# Shaping a minibinder for a plant cystatin

The target is a cystatin domain-containing protein from the mustard family, Brassicaceae, and the sequence here may be just one domain of it.

Target sequence: MKKEEHTKGEDNEEFEGGWHPIKDIKDPCLVVIAKFAISEYNKHNNLSLKFQTIVAGDEQFVGGINYRLVLNVTDGSKEGSMMYEAEVFKQAWLYFMELN

Starting minibinder, 76 residues: GLYSYEADVDPDNEILILTAYDENGNEYKFAMALEDGSVAAYYEGEALGLSEEELMAIVSDEVEELRQAAEAALAQ

Modelled complex:
Amino acid sequence: MKKEEHTKGEDNEEFEGGWHPIKDIKDPCLVVIAKFAISEYNKHNNLSLKFQTIVAGDEQFVGGINYRLVLNVTDGSKEGSMMYEAEVFKQAWLYFMELN
Amino acid sequence: GLYSYEADVDPDNEILILTAYDENGNEYKFAMALEDGSVAAYYEGEALGLSEEELMAIVSDEVEELRQAAEAALAQ
């Protein structure tokens, strides 16, 4: 059917294990994850944002992989480039994305 | 075996999102960039302890068929 959960604003949630900087932010699998987050955000907000690049990110290994990514996206205009932060919980297919 | 699926294509980001279910109702999402075929596979619920390559080997025929169909639709 569709994604079950969208959770926001929980910056101080306790996690098993630590967050580590992603060593290879050009990994094609990370690009797919970023595009997934943008695509889901577009659907839930009725937007047409487009992925441009991954600027930075952290990962956490807790029985699966959780990602926090800083994304550069565009709305199609020359001045429409903006920065978003996305969290993707790979094990649970949860995501959170907000404008930075 | 996977038993049912839903496919979504986002042409702006050239990505296919496949959602599939097993017989126990566990949800699997596969996201594929149509540009280069890169795939990320996800498992909801308890982790299976499998790598993405191992998961893709399990479901590769279904994903590949949907990838080809999505590419054909985007080429239109």

The site centres on a target helix, where hydrophobic Val32 and Phe36 lie among polar Lys35, Ser39, Glu40 and Lys43, with strands and loops nearby. The binder lays three strands against this helix.

All structures and binding outcomes here are computed, not measured. Each step makes substitutions in the best design so far and is compared with it.

## 1. G37S, L48E and L50Y

Binder Gly37 and Leu48 in the first helix, and Leu50 in a loop, have no lasting target contact. Are these substitutions a good idea or a bad one?

Result: A good idea; predicted affinity rises, and all three are carried forward.

None of the new residues engages the target, but the pose shifts. Binder Glu14 gains a salt bridge with target Lys35 and binder Lys29 meets target Glu40, while binder Ala40 leaves target Val32. The benefit looks indirect and cannot be assigned to one substitution.

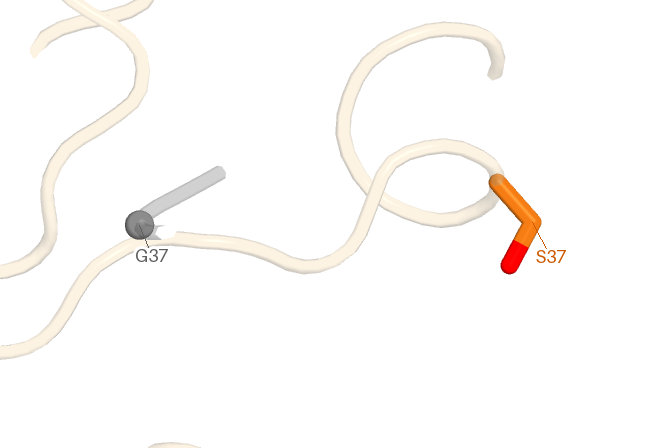
G37S, with the old binder laid onto the new pose and no target residue near enough to draw; close-ups show old side chains gray, new ones orange and target residues blue. Only one of the repeated predictions is pictured each time, with dashes for its possible hydrogen bonds; the text follows the consensus of the predictions, so the two can differ.

## 2. N13F and M32W

Binder loop residue Asn13 rests on target Lys35, makes a backbone hydrogen bond to it, and also bonds to the backbone of target Leu49 and Phe51. Binder Met32, in the third strand, grazes target Val32. Would two aromatic replacements bind any differently?

Result: Yes, far more weakly, by prediction.

No reliable pose emerges. Phenylalanine cannot reproduce asparagine's side-chain hydrogen bonds, a plausible cause, though the bulky tryptophan may contribute.

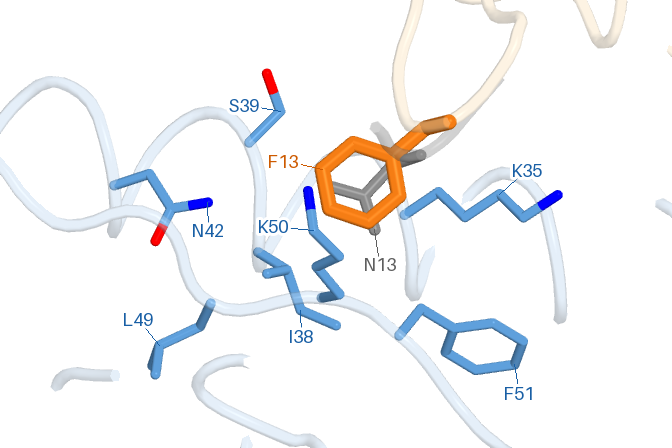
N13F near target Lys35, Leu49 and Phe51.

## 3. K29Y and A31V

Lys29 and Ala31, in the binder's third strand, both touch target Phe36. The lysine also forms a salt bridge with target Glu40, close to the like charge of target Lys43. Does this pair do anything to binding?

Result: Yes, it weakens predicted binding.

Both new residues touch target Phe36, and the valine reaches target Val32, but the salt bridge disappears. The pose shifts, pulling binder Ile15 off both hydrophobic residues. Lost charge pairing or crowding could be responsible.

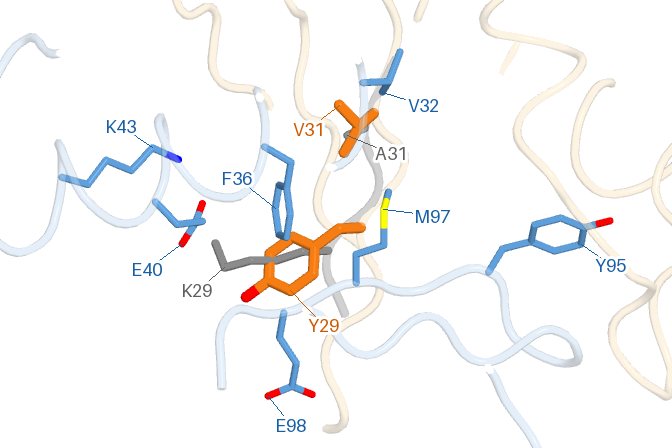
K29Y and A31V near target Val32, Phe36 and Glu40.

## 4. D10E and D12H

Binder Asp10, in the first strand, hydrogen-bonds to target Ser39, while binder loop residue Asp12 brushes target Ser48 and Lys50. Does this variant lose affinity?

Result: Yes, much of its predicted affinity is lost.

The glutamate still bonds to target Ser39 and the histidine bonds to target Ser48, but the binder adopts a different pose. These local contacts do not explain the loss.

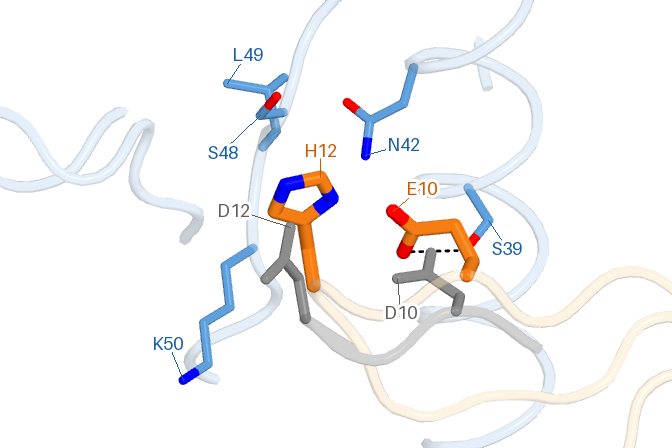
D10E and D12H near target Ser39, Ser48 and Lys50.

## 5. N13R and A73L

Binder Asn13 holds the target backbone at Leu49 and Phe51; Ala73, in the binder's second helix, skims target Trp93. Can you tell whether these substitutions affect binding?

Result: They seem to: modelled binding weakens greatly.

The binder cannot be placed with confidence. Arginine can donate hydrogen bonds but may be too long for asparagine's niche; the leucine's share is unknown.

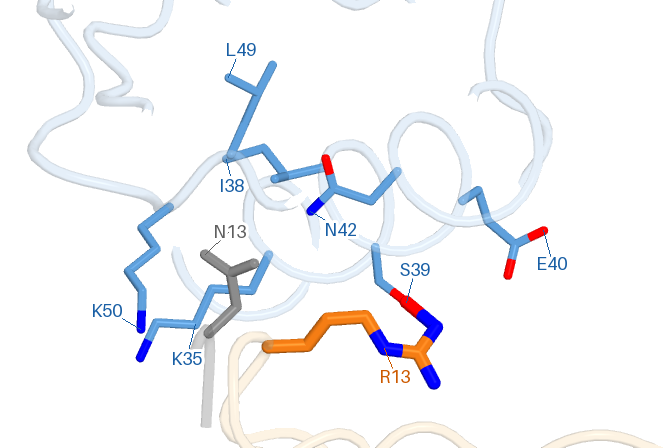
N13R near target Lys35, Ile38 and Leu49.

## 6. D8A and A73E

Binder Asp8, in the first strand, forms a salt bridge with target Lys43, and binder Ala73 just reaches target Trp93. Is replacing them a good idea or a bad one?

Result: A bad idea; predicted binding drops.

Neither replacement holds a contact, and the shifted pose breaks the bridge from binder Glu14 to target Lys35. Losing two salt bridges may matter, but neither substitution is tested alone.

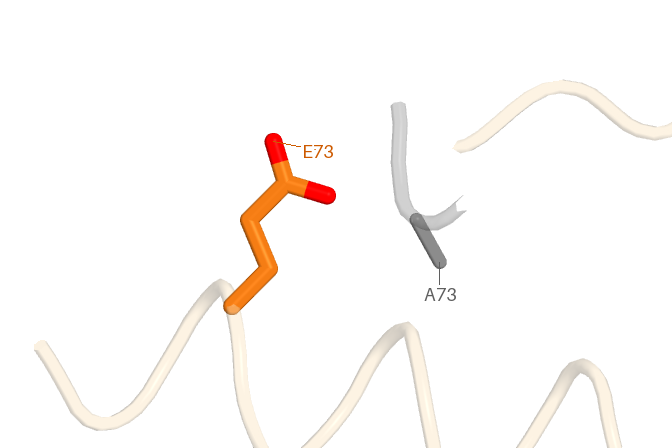
A73E, with the old binder laid onto the new pose and no target residue near enough to draw.

## 7. L18I and M32Q

Binder Leu18, in the second strand, makes no persistent target contact, and binder Met32 lightly touches target Val32. Would this variant bind any differently?

Result: Yes, it is expected to bind more weakly.

The glutamine keeps that light touch. As the pose shifts, binder Leu55 meets target Trp93 and binder Glu14 loses its salt bridge. Altered packing within the binder may be the cause.

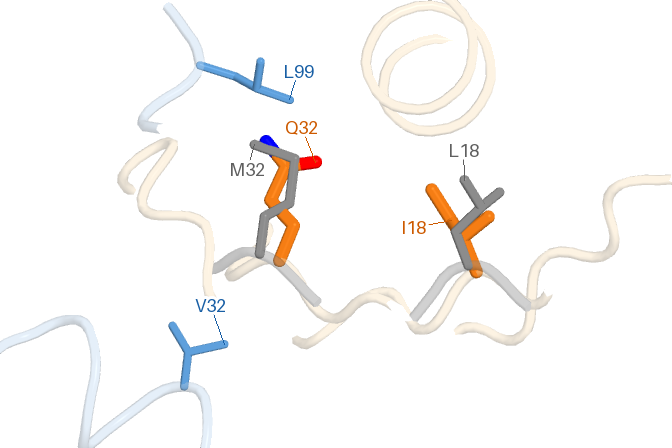
M32Q and L18I with target Val32 and Leu99.

## 8. N13V and K29V

Binder Asn13 bonds to the target backbone, and binder Lys29 pairs with target Glu40. Does putting valine at both positions do anything to binding?

Result: Yes, it weakens computed binding.

In a shifted pose, binder Val13 touches target Lys35 and Ile38, and binder Val29 retains target Phe36. Hydrophobic contact apparently fails to replace the lost hydrogen bonds and charge pairing.

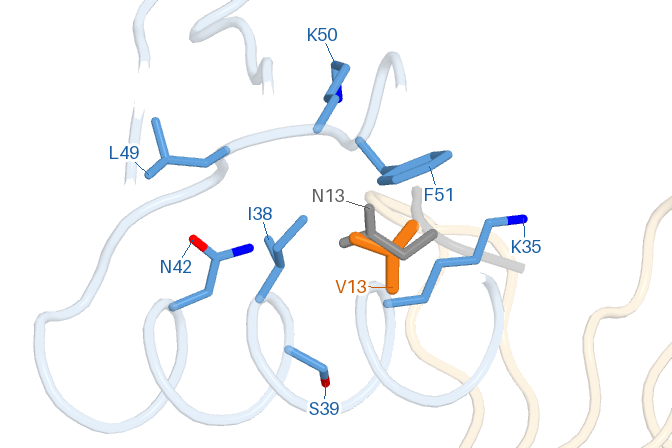
N13V near target Lys35, Ile38, Leu49 and Phe51.

## 9. D10L, N13V and E27F

Binder Asp10 bonds to target Ser39, and binder Asn13 to the target backbone. Glu27, in the binder's third strand, has no regular partner. Does this variant lose affinity?

Result: Yes, predicted affinity falls sharply.

No dependable pose is found. Removing two hydrogen-bonding side chains together probably costs the binder its alignment, although E27F may also contribute.

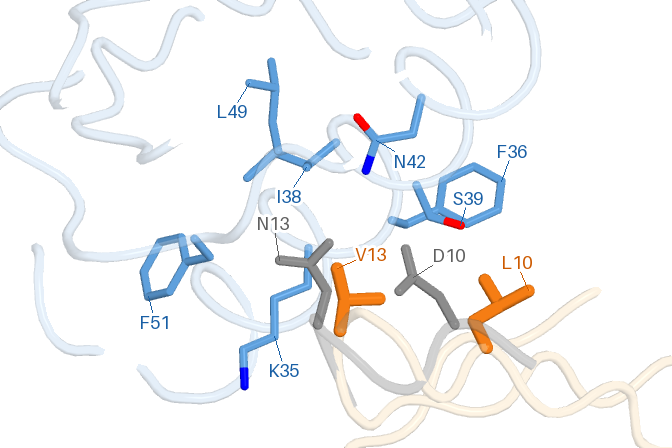
N13V and D10L near target Lys35, Ser39 and Phe51.

## 10. K29T and Q68E

Binder Lys29 contacts target Phe36 and Glu40; Gln68, in the binder's second helix, has no stable contact. Do these substitutions affect binding?

Result: They seem to: predicted binding weakens.

Threonine retains target Phe36 but cannot form the salt bridge. The pose shifts, and binder Tyr42 gains target Phe36 and Phe89. Three different replacements of this lysine have now accompanied losses, suggesting that its reach and charge matter.

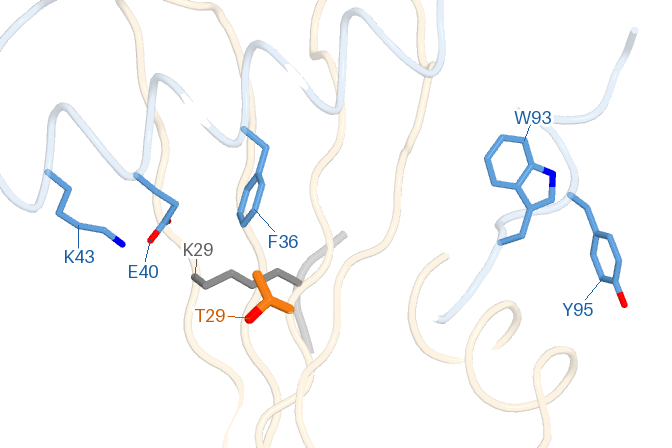
K29T near target Phe36, Glu40 and Lys43.

## 11. M32Q and A57E

Binder Met32 grazes target Val32, while Ala57, in the binder's second helix, has no lasting contact. Good idea or bad idea for binding?

Result: A good idea; predicted affinity rises greatly, and both substitutions are carried forward.

The glutamine still only grazes target Val32, the glutamate finds no partner, and binder Asn13 loses its backbone bond to target Lys35. These contacts do not explain the gain. Since M32Q accompanies a loss in step 7, the substitution paired with it evidently matters.

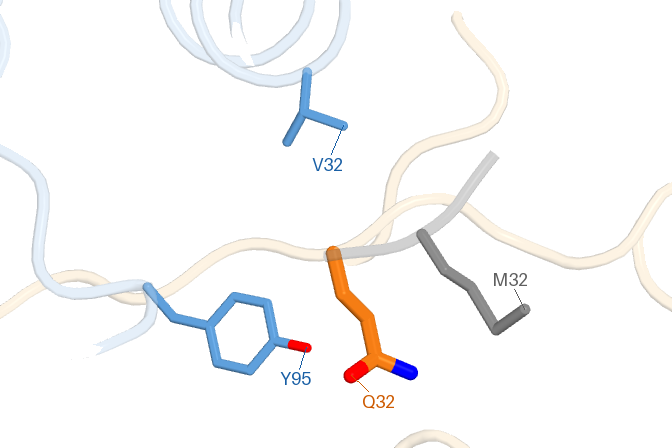
M32Q with target Val32 and Tyr95.

## 12. Y43I and E65R

Binder Tyr43 and Glu65, in the first and second helices, make no sustained target contact. Would replacing them change binding?

Result: No, predicted binding is essentially the same, and neither substitution is kept.

The replacements also stay out of the interface, which probably explains the tolerance.

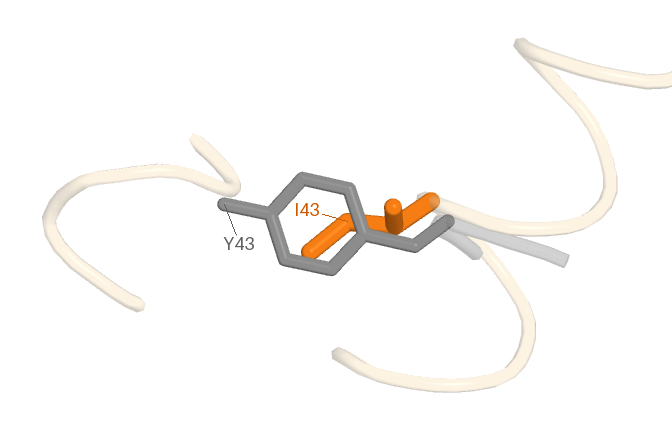
Y43I, with no target residue near enough to draw.

## 13. I15V and A31L

Binder Ile15, in the second strand, lies against target Val32, Lys35 and Phe36, and binder Ala31 touches that same phenylalanine. Does shrinking one and enlarging the other do anything?

Result: Yes, it greatly weakens predicted binding.

The leucine reaches target Val32, Ile33 and Phe36, but the valine keeps only target Lys35. The pose shifts, and binder Ile17 and Lys29 stop packing against target Glu40. The added bulk may wedge the sheet out of position.

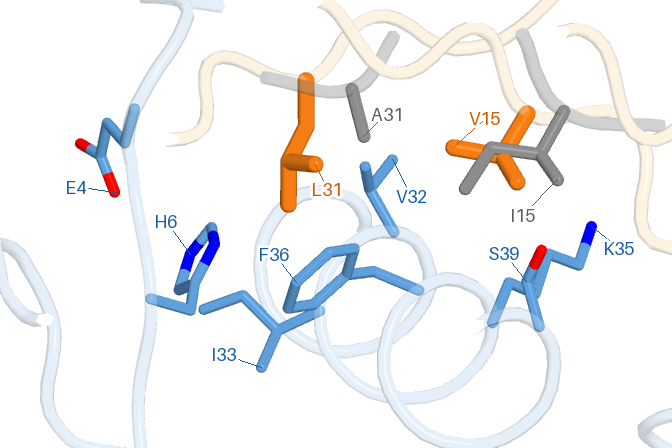
A31L and I15V near target Val32, Ile33, Lys35 and Phe36.

## 14. I17H and Y28F

Binder Ile17, in the second strand, rests against target Phe36 and Glu40; binder Tyr28, in the third, contacts target Phe96. Does this variant lose affinity?

Result: Yes, the computed loss is large.

The histidine keeps both neighbours and adds hydrogen bonds to target Ser39 and Glu40, while the phenylalanine retains target Phe96. The contacts alone do not explain this. Burying a polar ring may cost more than its bonds repay, or the tyrosine hydroxyl may matter.

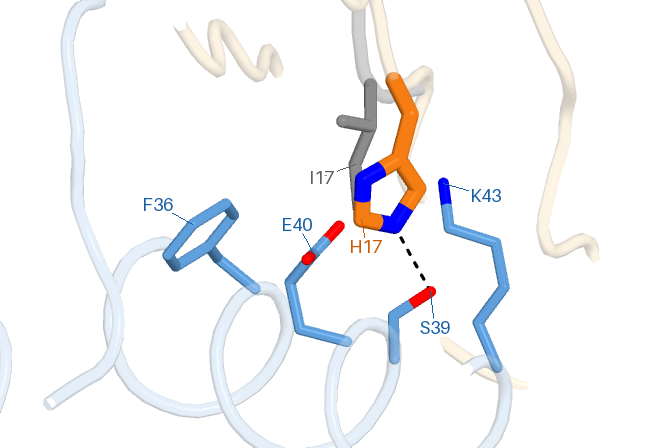
I17H near target Phe36, Ser39 and Glu40.

## 15. D8L, F30R and A69T

Binder Asp8 pairs with target Lys43, and binder Phe30, in the third strand, lies against target Tyr95 and Phe96. Ala69, in the binder's second helix, has no regular partner. Can you tell whether binding is affected?

Result: It doesn't appear to be in the prediction, and the substitutions are not kept.

The leucine touches target Lys43; the arginine bonds to the backbone of target Ala92 and touches target Trp93. Binder Tyr28 and Ala70 also reach that tryptophan. These gains may offset the lost salt bridge and aromatic packing.

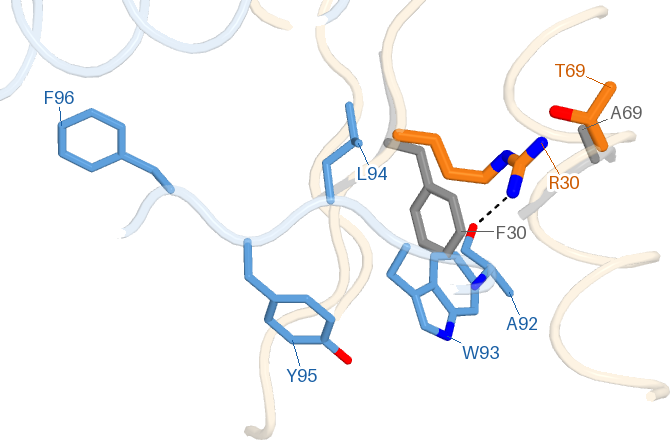
F30R and A69T with target Ala92, Trp93, Tyr95 and Phe96.

## 16. E35S and D36E

Binder Glu35, in a loop, and Asp36, in the first helix, lack persistent target contacts. Is this pair a good idea or a bad one?

Result: Neither, really. Predicted binding holds steady, and the pair is not kept.

Neither new side chain engages the target, so there is probably little to disturb.

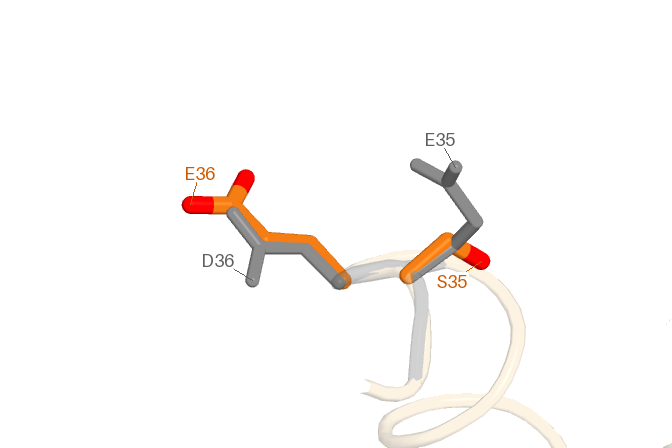
E35S and D36E, with no target residue near enough to draw.

## 17. Y28L, F30L and Q32L

Binder Tyr28 touches target Phe96, binder Phe30 touches target Tyr95 and Phe96, and binder Gln32 brushes target Val32. Would three leucines along this strand bind any differently?

Result: Yes, far more weakly, as modelled.

None of the leucines holds a target contact, and the pose shifts. Leucine probably lacks the reach and flat surface that suit this aromatic patch, though Q32L may share responsibility.

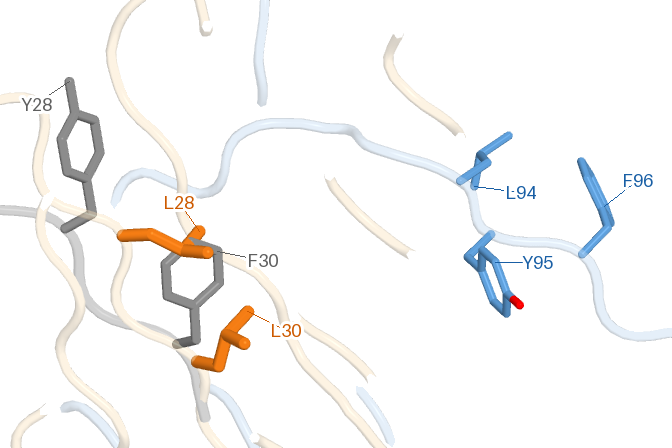
F30L and Y28L near target Leu94, Tyr95 and Phe96.

## 18. I15V and A31I

Binder Ile15 spans target Val32, Lys35 and Phe36, with binder Ala31 also against that ring. Does this pair do anything to binding?

Result: Yes, it severely weakens predicted binding.

No trustworthy pose remains. Every larger residue tried at binder position 31 accompanies a loss, suggesting tight space, although both large losses also include I15V.

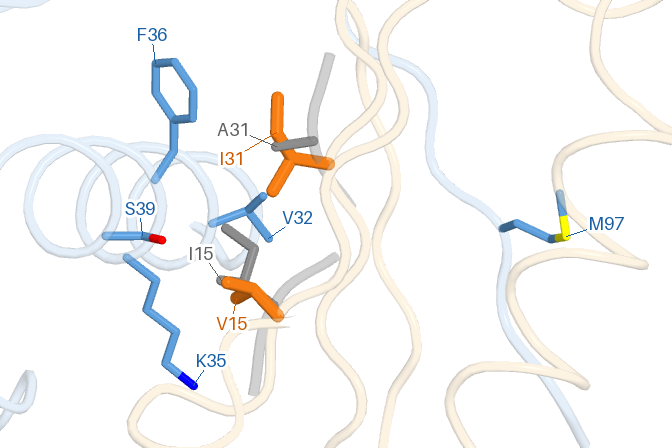
A31I and I15V near target Val32, Lys35 and Phe36.

## What this target wants from a binder

The overall best design comes from step 11. It carries G37S, L48E, L50Y, M32Q and A57E, has a confidently modelled interface, and is predicted to bind far better than the start.

Final sequence: GLYSYEADVDPDNEILILTAYDENGNEYKFAQALEDSSVAAYYEGEAEGYSEEELMEIVSDEVEELRQAAEAALAQ

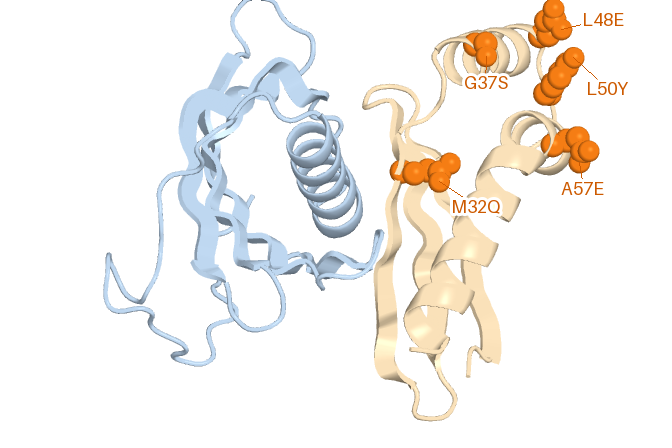
The whole final complex, with the target pale blue, the binder pale orange and side chains that differ from the start as orange spheres.

The predictions favor a closely fitted hydrophobic centre around target Phe36: isoleucines at binder positions 15 and 17, and a small alanine at 31. Around it they favor matched polar partners, with binder Asp10 at target Ser39, binder Asn13 at the target's Leu49 and Phe51 backbone, binder Glu14 at target Lys35, and binder Lys29 at target Glu40.

Aromatic binder residues at 28 and 30 suit target Tyr95 and Phe96. The ring at 30 and binder Asp8's salt bridge do appear replaceable when other contacts form.

The predictions disfavor replacing binder Asn13 or Lys29, enlarging position 31, making 17 polar, or trading both aromatics for leucine, though each lesson rests on combined substitutions. Both gains come from positions with little or no target contact, so the predictions favor preserving the central contacts while varying the scaffold around them.